# Side-chain replacements in a minibinder against a bacterial pyrophosphokinase

The target is bacterial 2-amino-4-hydroxy-6-hydroxymethyldihydropteridine pyrophosphokinase.

Target sequence: MLSDIAYIGLGSNLGAPVQQLEQALKAIEMHPQMVLVASSHFYASSPMGPQNQPDYVNAVCKIKTSLQPQELLTTLQDIENQQGRERVGDRWGPRTLDLDILLFNDLTLKTSKLTLPHYGMQEREFVLVPLFEISPDLIMQDGRSLATWVAKCNLDGLYRIDQQASSIKQKASVTL

Starting binder sequence: EPTEAEKVRAIIQLHDAFRDFKTEKEFDAAVESLEEEYNFSAESKRQLRRLRRRFLRFLARRARRLAQ

Computed backbone of the complex, before any changes:
């Protein structure tokens, strides 16, 4: 039974980052033990503003899953390995896709392979803003609201990408 | 009474859409409208001040490009 809730952070900074994230979301959606419940817009992080090439593109999605946390981690690593690489000559280049488990239900877990909640997310606007987009009422592990965490972020380097994703989500035939 | 999430969402929506404003007056009116509806925290007010500075720089760059 697909009863557990997880939040997945997605990031890419090489090749075609938006296409990488779209393909990763499709792989998640098609996996028999995961159901994609929601996904955020894509956000670019750029220290020089929106006219510069984005250094990283991020999103967050919410899933239902029958996988336990370690099984989910292994599954996400398989997607990273299958997809997030570019060819360099006759060999695959470095990984260009990162998939992280941010939250799994309200579970706290710390092993050598996995820390839940994700250990760095509290100060990362490129995680917190897309997470807030899809689940604005979350209460975080310190008992404070996600909104409180987002209000403390500096948003200056973060930009929502509306071009292709907005067109897809804005289809009148889908909205009815 | 707006929730904290509703206040932060309004800030993010403004941050995402500030380039759609054509003038300083139009941007400032939008901010004033939000400040009448919401009682923003000190953190959120700081975010609004930063965004206004970004918007003014954006306007200046756009004006220079159009003059050329």
């Amino acid at each position: 039974m697909l009863s557990d809730i997880a939040y997945i952070g997605l990031g890419s900074n090489l090749g075609a980052p938006v296409q990488q994230l779209e393909q990763a979301l499709k792989a998640i959606e098609m996996h028999p033990q995961m159901v994609l419940v929601a996904s955020s817009h894509f956000y670019a992080s750029s220290p020089m503003g929106p006219q510069n090439q984005p250094d990283y593109v991020n999103a967050v999605c919410k899933i239902k899953t029958s996988l336990q946390p370690q099984e989910l981690l292994t599954t996400l690593q398989d997607i990273e390995n299958q997809q997030g690489r570019e060819r360099v000559g006759d060999r695959w280049g470095p990984r260009t896709l990162d998939l992280d488990i941010l939250l799994f239900n309200d579970l706290t877990l710390k092993t050598s392979k996995l820390t839940l909640p994700h250990y760095g997310m509290q100060e990362r606007e490129f995680v917190l803003v897309p997470l807030f987009e899809i689940s604005p009422d979350l209460i975080m592990q310190d008992g404070r609201s996600l909104a409180t965490w987002v209000a403390k972020c500096n948003l200056d380097g973060l930009y929502r990408i509306d071009q292709q994703a907005s067109s897809i989500k804005q289809k009148a035939s889908v909205t009815l | 009474e707006p929730t904290e999430a509703e206040k932060v969402r309004a800030i993010i929506q403004l941050h995402d859409a500030f380039r759609d404003f054509k003038t300083e007056k139009e941007f400032d009116a939008a901010v004033e409208s939000l400040e009448e509806e919401y009682n923003f925290s000190a953190e959120s007010k700081r975010q609004l001040r930063r965004l206004r500075r970004r918007f003014l720089r954006f306007l200046a760059r756009r004006a220079r490009r159009l003059a050329q």

All structures and binding outcomes here are computed predictions, and none has been measured in an experiment.

## Helix 1 and the surface around target Phe132

The first mutant is I12E/D16E/R50K. In the starting binder, Ile12 of helix 1 rests against target Val129 and Phe132, Asp16 meets target Arg160, and Arg50 of helix 3 lies along target Asn154 and Asp156. Swapping in these residues is predicted to leave a far weaker binder. No reliable complex emerges. A carboxylate on a nonpolar patch at position 12 is a plausible cause, although the replacements cannot be separated.

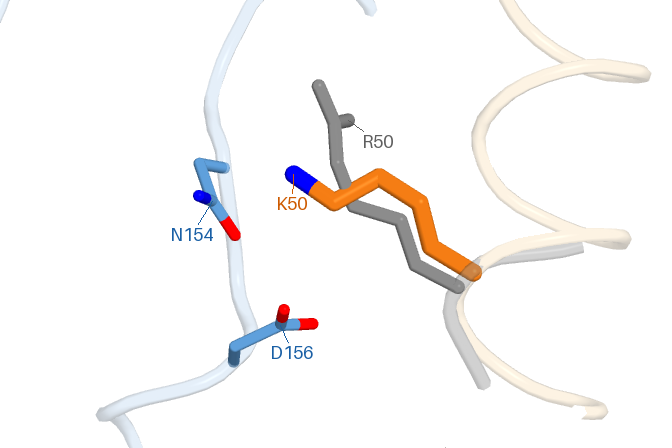
R50K overlaid on the earlier pose, with the old side chain gray, the new one orange, and target Asn154 and Asp156 blue. These views use one predicted model apiece and draw its polar contacts as dashes; only those that persist from model to model count as bonds in the text.

E4R/A5V, also made from the starting design, alters binder Glu4, which touches target Ala147, and Ala5, which sits on target Phe132 and Pro136. The binder is now expected to engage the target much less readily. Both positions keep their partners, and Arg4 adds a hydrogen bond to target Thr148, so the contacts do not explain the loss.

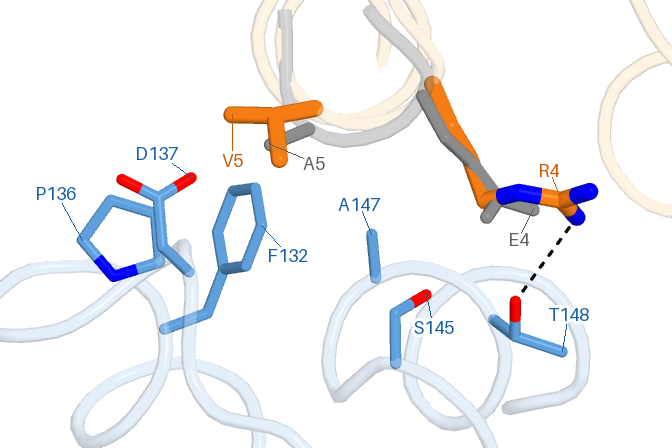
E4R/A5V beside target Phe132, Pro136, Ala147 and Thr148.

## Helix 3 and the loop around target Asp156

R54Y/R65E replaces binder Arg54, which hydrogen-bonds to the backbone of target Asp156, and Arg65, which has no lasting contact. Once these replacements are made, the modelled interaction is strengthened, and the mutant becomes the current lead. The binder shifts, and Tyr54 lies against target Asp156 and Gly157 while hydrogen-bonding to the backbone of Pro47 and Gly157. Binder Arg57 gains a salt bridge to target Asp156, and binder Arg61 reaches target Met48. Tyrosine's flat ring and polar tip may suit these loops, though R65E could also contribute.

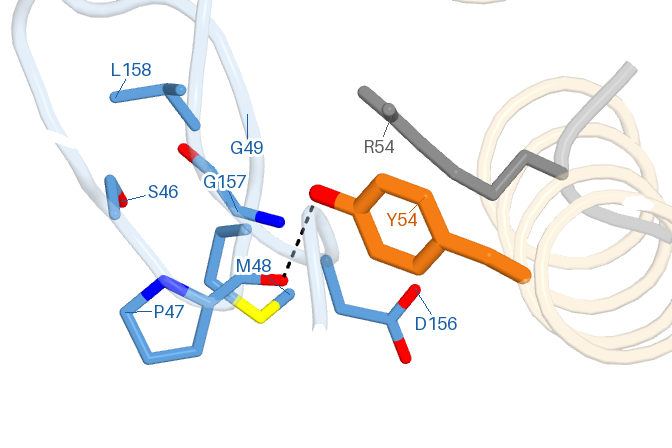
R54Y among target Pro47, Met48, Asp156 and Gly157.

In R9P/R50N, the binder gives up Arg9, which leans on target Phe132, and Arg50, beside target Asn154 and Asp156. Predicted affinity falls steeply relative to the current lead, and the binder cannot be placed with confidence. Proline lacks the amide hydrogen that helical bonding requires and probably distorts helix 1, while the shorter Asn50 may add to the loss.

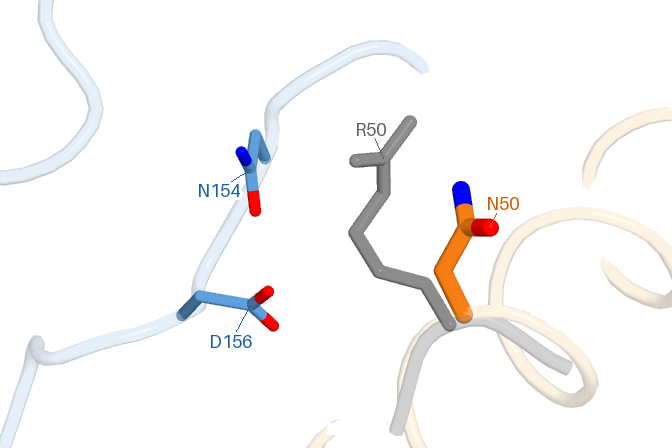
R50N overlaid on the earlier pose, near target Asn154 and Asp156.

R50V/R61L changes the same Arg50 together with binder Arg61, which touches target Met48. On this prediction, the pair would make binding much weaker. Val50 only grazes target Asn154, Leu61 finds no stable partner, and binder Tyr54 loses its hydrogen bond to target Gly157. The shorter, nonpolar side chains seem unable to reach the loops as the arginines do.

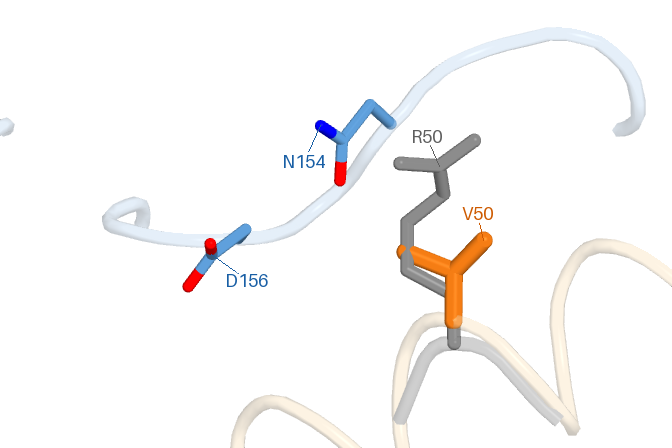
R50V with target Asn154 and Asp156.

## The central surface, from target Tyr43 to Val150

D16L/Q47F involves both contacting helices. Binder Asp16 only brushes target Arg160, whereas binder Gln47 hydrogen-bonds to the backbone of target Val150, Ala151 and Cys153. Swapping in this pair yields a stronger predicted binder, which is carried forward as the current lead. Leu16 settles against target Tyr43, Tyr159 and Arg160, and Phe47 covers target Val150, Ala151 and Leu155. Burying this largely nonpolar surface probably outweighs the lost hydrogen bonds. Other binder residues adjust: Ile12 moves from target Val129 to Val150, Glu43 forms a salt bridge with target Lys152, and Arg50 leaves target Asn154 and Asp156 for the backbone of Ala151.

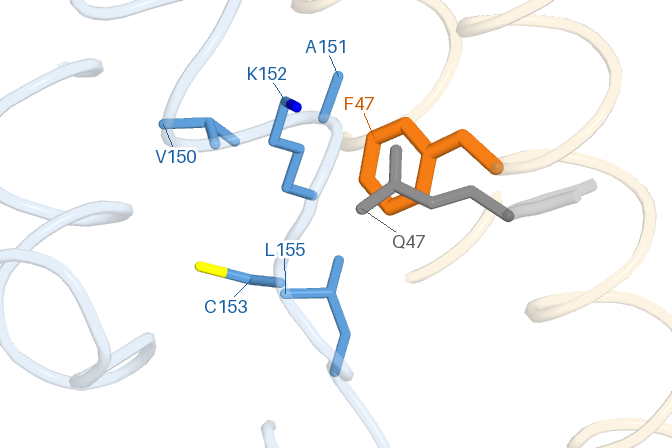
Q47F beside target Val150, Ala151, Cys153 and Leu155.

I12V/L51F replaces binder Ile12, now on target Phe132 and Val150, and Leu51, which skims target Leu155. The resulting binder is predicted to associate far less readily. Val12 makes only glancing contacts, and Phe51 makes none that persist. Binder Arg9 gains target Pro136, but binder Leu16 loses target Arg160. Valine may underfill the space at position 12, although Phe51 could share responsibility.

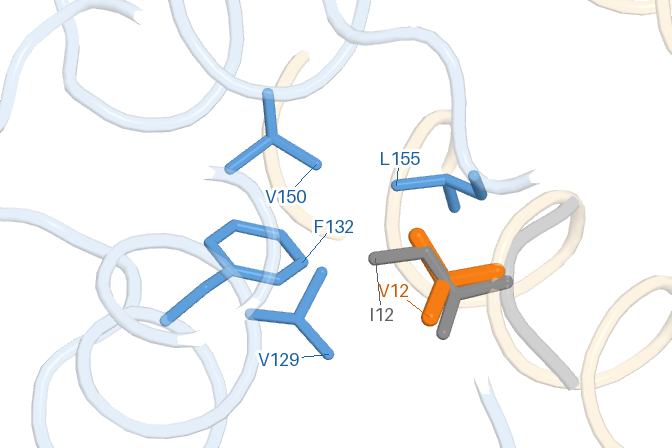
I12V among target Val129, Phe132, Val150 and Leu155.

The next mutant is V8E/E43T/R61K. Binder Val8 nestles among target Phe132, Ala147 and Val150, while Glu43 pairs with target Lys152 and Arg61 touches target Met48. With these replacements made, the computed interaction is severely undermined, and no dependable binding mode remains. The likeliest explanation is the cost of burying a charge at position 8, possibly compounded by removal of the salt bridge.

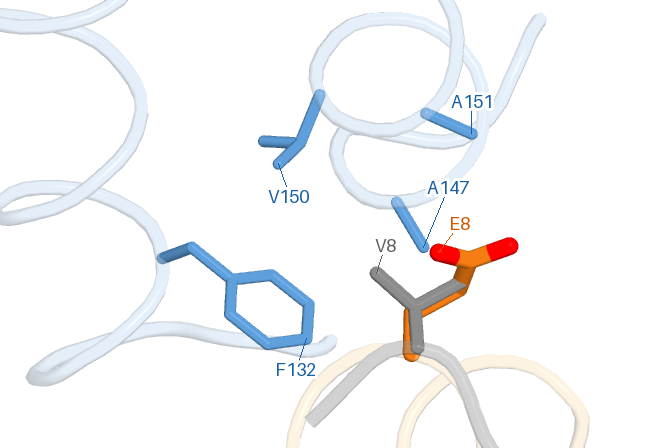
V8E with target Phe132, Ala147, Val150 and Ala151.

I12V/H15I shortens Ile12 over target Phe132 and Val150 and replaces binder His15, which hydrogen-bonds to the backbone of target Leu155 and Leu158. Predicted affinity drops sharply, and the binder's placement becomes uncertain. An isoleucine side chain cannot supply histidine's hydrogen bonds, which may matter here. However, both mutants containing Val12 fare poorly, so the loss cannot be assigned to position 15 alone.

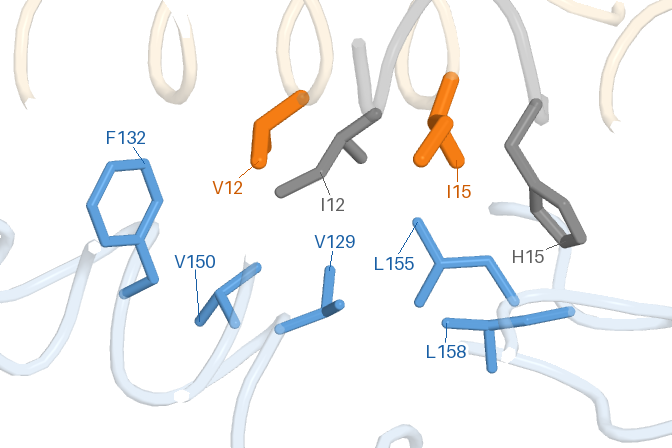
I12V/H15I near target Phe132, Val150, Leu155 and Leu158.

## The edges of the interface

R9A/F18M/F58E replaces binder Arg9, which lies against target Phe132, along with Phe18 and Phe58, neither of which holds a contact with the target. According to the prediction, this combination would make binding stronger, and it becomes the current lead. Ala9 retains target Phe132 and adds Val174 in the target's C-terminal tail. Binder Ile12 and Gln13 both reach target Leu176, and Gln13 hydrogen-bonds to the backbone of target Thr175, although binder Leu16 loses target Arg160. The small alanine plausibly makes room for the tail, but indirect effects of the other replacements remain possible.

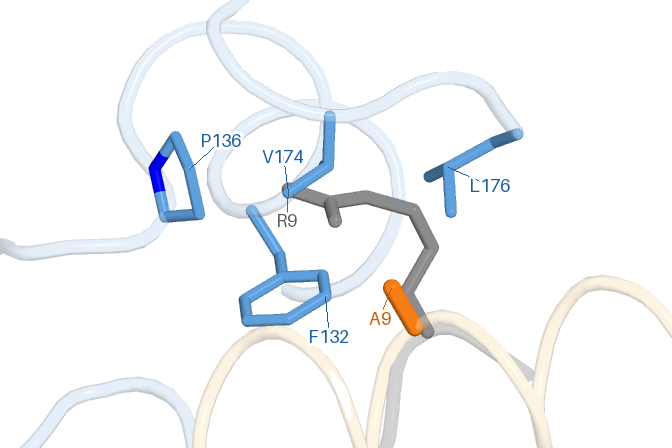
R9A beside target Phe132, Pro136, Val174 and Leu176.

Q13D/N39D/A42P changes binder Gln13, with its contacts to target Thr175 and Leu176, plus loop residue Asn39 and helix 3 residue Ala42, which lack regular partners. Swapping these in is predicted to leave about as good a binder, and the current lead is retained. Asp13 disengages from the tail and binder Ile12 loses target Leu176, while binder Leu16 regains target Arg160. These tail contacts appear either modest in value or easily compensated.

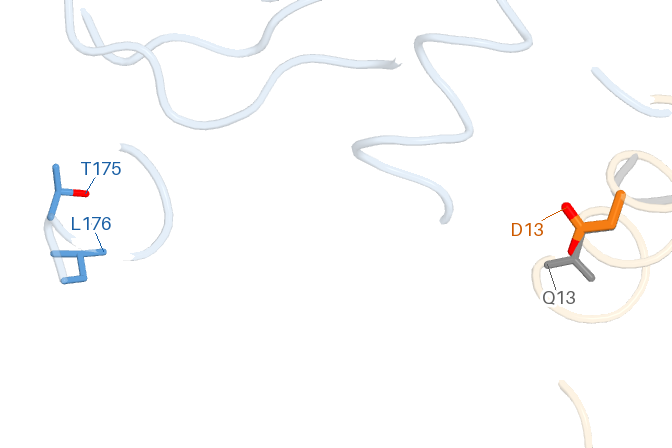
Q13D with target Thr175 and Leu176.

In E4Y/L16I/E43S, the outgoing binder residues are Glu4, marginally in contact with target Ala147; Leu16, on target Tyr43, Tyr159 and Leu176; and Glu43, on target Ala151 and Lys152. The modelled binder now engages much less readily. It adopts a different pose, in which Tyr4 takes over Leu16's former site, Ile16 lands on target Ala147, and Ser43 grazes target Thr175. This rearrangement prevents a simple residue-by-residue explanation.

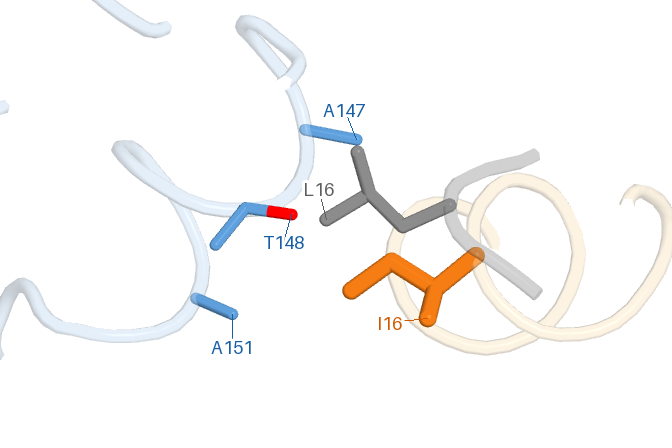
L16I near target Ala147, Thr148 and Ala151, with the old binder overlaid on the new pose.

E4Q/Y54H alters the lightly engaged Glu4 and binder Tyr54, which rests on target Asp156 and bonds to the backbone of Gly157. Once the pair is introduced, the predicted interaction is weakened. Gln4 hydrogen-bonds to target Ser145 and Thr148, and His54 to target Asp156, but the Gly157 bond disappears and binder Phe47 loses target Val150. The new polar contacts must compete with water and may not repay those losses.

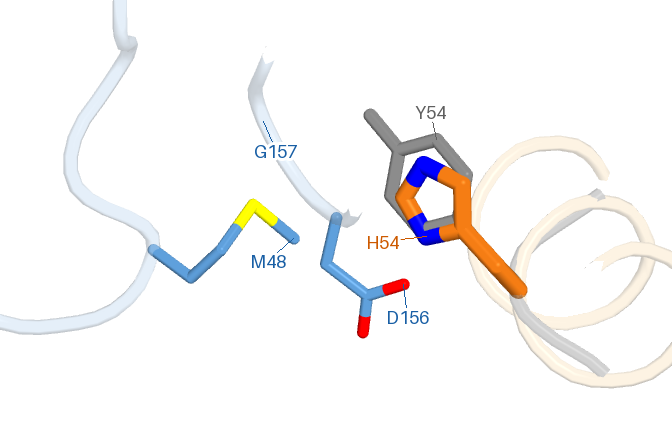
Y54H beside target Met48, Asp156 and Gly157.

## The contact faces of helices 1 and 3

A5M/Q13M/L16A runs along helix 1, where Ala5 meets target Phe132 and Pro136, Gln13 holds the target's tail, and Leu16 covers target Tyr43, Tyr159 and Leu176. Predicted affinity for this mutant goes down substantially, with no well-defined complex. Methionine may crowd position 5, while alanine probably leaves the target's tyrosines uncovered.

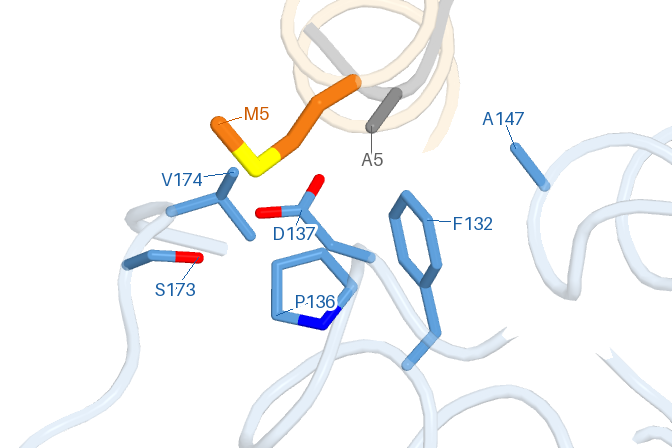
A5M overlaid on the earlier pose, near target Phe132, Pro136, Asp137 and Val174.

R19Q/R50Y replaces binder Arg19, which has no consistent partner, and Arg50, now hydrogen-bonded to the backbone of target Ala151 and Cys153. On this prediction, binding would be far weaker. Gln19 merely brushes target Pro50, while Tyr50 forms hydrogen bonds along target Asn154 to Asp156. Binder Ile12 loses target Phe132, and binder Glu43 loses target Ala151 and Lys152, suggesting that the new bonds come at the expense of packing elsewhere.

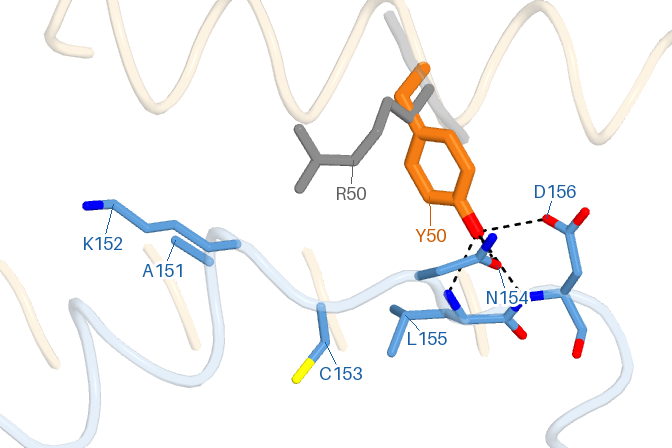
R50Y along the target segment from Ala151 to Asp156.

F47Q/Y54H restores the original glutamine in place of binder Phe47, which covers target Val150, Ala151 and Leu155, and again replaces Tyr54 beside target Asp156 and Gly157. Swapping in both is expected to leave a weaker binder. Gln47 keeps target Ala151 and bonds to the backbone of Cys153, His54 retains only target Asp156, and binder Arg50 loses its bond to target Cys153. Reduced nonpolar burial may contribute, but Y54H also appears in E4Q/Y54H, which declines similarly.

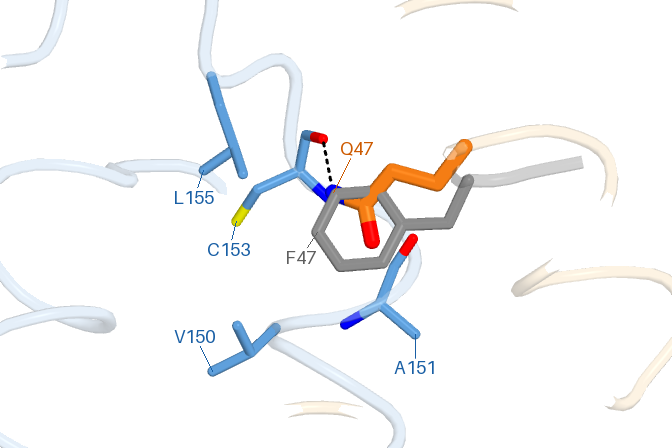
F47Q with target Val150, Ala151, Cys153 and Leu155.

A5F/R50K/Y54E changes binder Ala5, on target Phe132 and Pro136, and the backbone-binding residues Arg50 and Tyr54. The binder is now computed to bind much less readily. Phe5 adds target Asp137 and Val174, and Lys50 and Glu54 both bond to the target backbone, while binder Glu43 loses target Lys152. The contacts alone do not account for so large a decline, though repulsion between Glu54 and target Asp156 is a possibility.

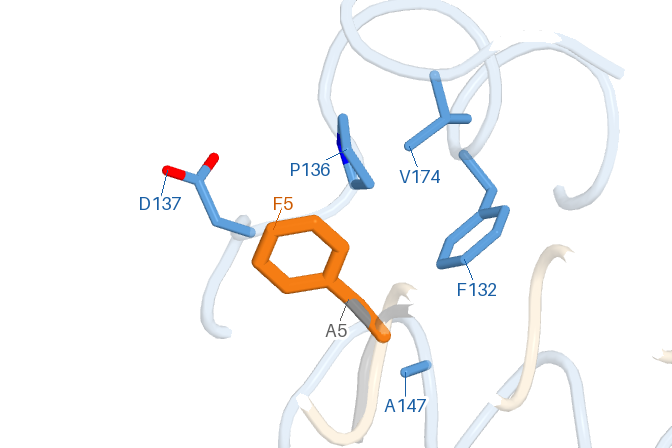
A5F among target Phe132, Pro136, Asp137 and Val174.

I12F/E43D enlarges binder Ile12, seated on target Phe132, Val150 and Leu176, and shortens Glu43, beside target Ala151 and Lys152. Once both are made, the modelled interaction is greatly undermined. Phe12 instead contacts target Tyr43, Val129 and Leu155, and Asp43 falls out of contact. Binder Leu16 loses target Tyr43 and Tyr159, and binder Phe47 loses target Val150, as though the larger ring displaces its neighbors.

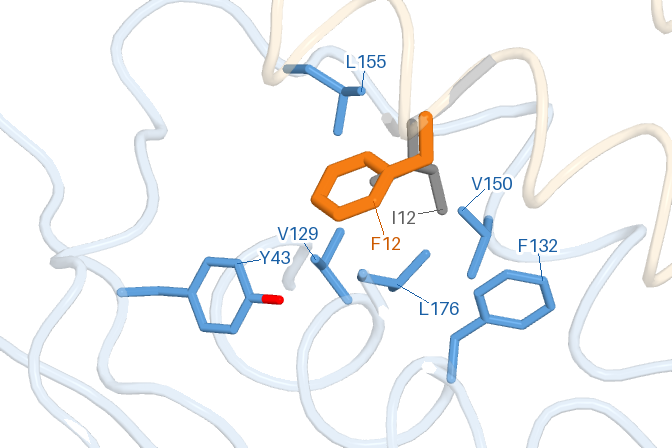
I12F among target Tyr43, Val129, Phe132, Val150 and Leu155.

## The interface as a whole

The best design combines R54Y/R65E, D16L/Q47F and R9A/F18M/F58E. Its interface is confidently modelled, and its predicted binding is far stronger than that of the starting design.

Final binder sequence: EPTEAEKVAAIIQLHLAMRDFKTEKEFDAAVESLEEEYNFSAESKRFLRRLRRYFLRELARRARELAQ

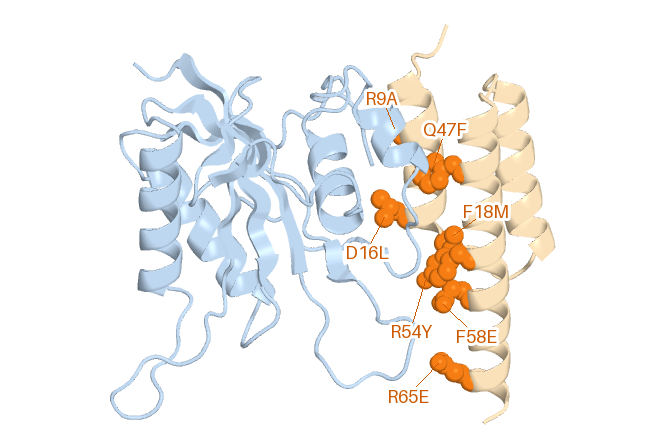
The final complex, with the target pale blue, the binder pale orange, and side chains that differ from the start as orange spheres.

The predictions favor a closely fitted nonpolar face on helix 1. Binder Val8 and Ile12 cover target Phe132 and Val150, flanked by small alanines at positions 5 and 9, while Leu16 covers target Tyr43 and Tyr159. On helix 3, an aromatic residue at position 47 extends this face over target Val150, Ala151 and Leu155.

Around that core, the favored polar residues mostly bind the target's backbone: binder His15 at target Leu155 and Leu158, Arg50 at target Ala151 and Cys153, and Tyr54 at target Gly157. Binder Arg57 offers a positive charge to target Asp156, and binder Glu43 lies against target Lys152. Position 13 appears more tolerant.

Because every mutant combines replacements, individual preferences remain inferences. With that limit, the predictions argue against charge at binder positions 8 and 12, a smaller or larger residue at 12, added bulk at 5, proline within helix 1, and replacing Arg50 or Tyr54. They also disfavor extra hydrogen bonds at the rim when these cost nonpolar packing at the center.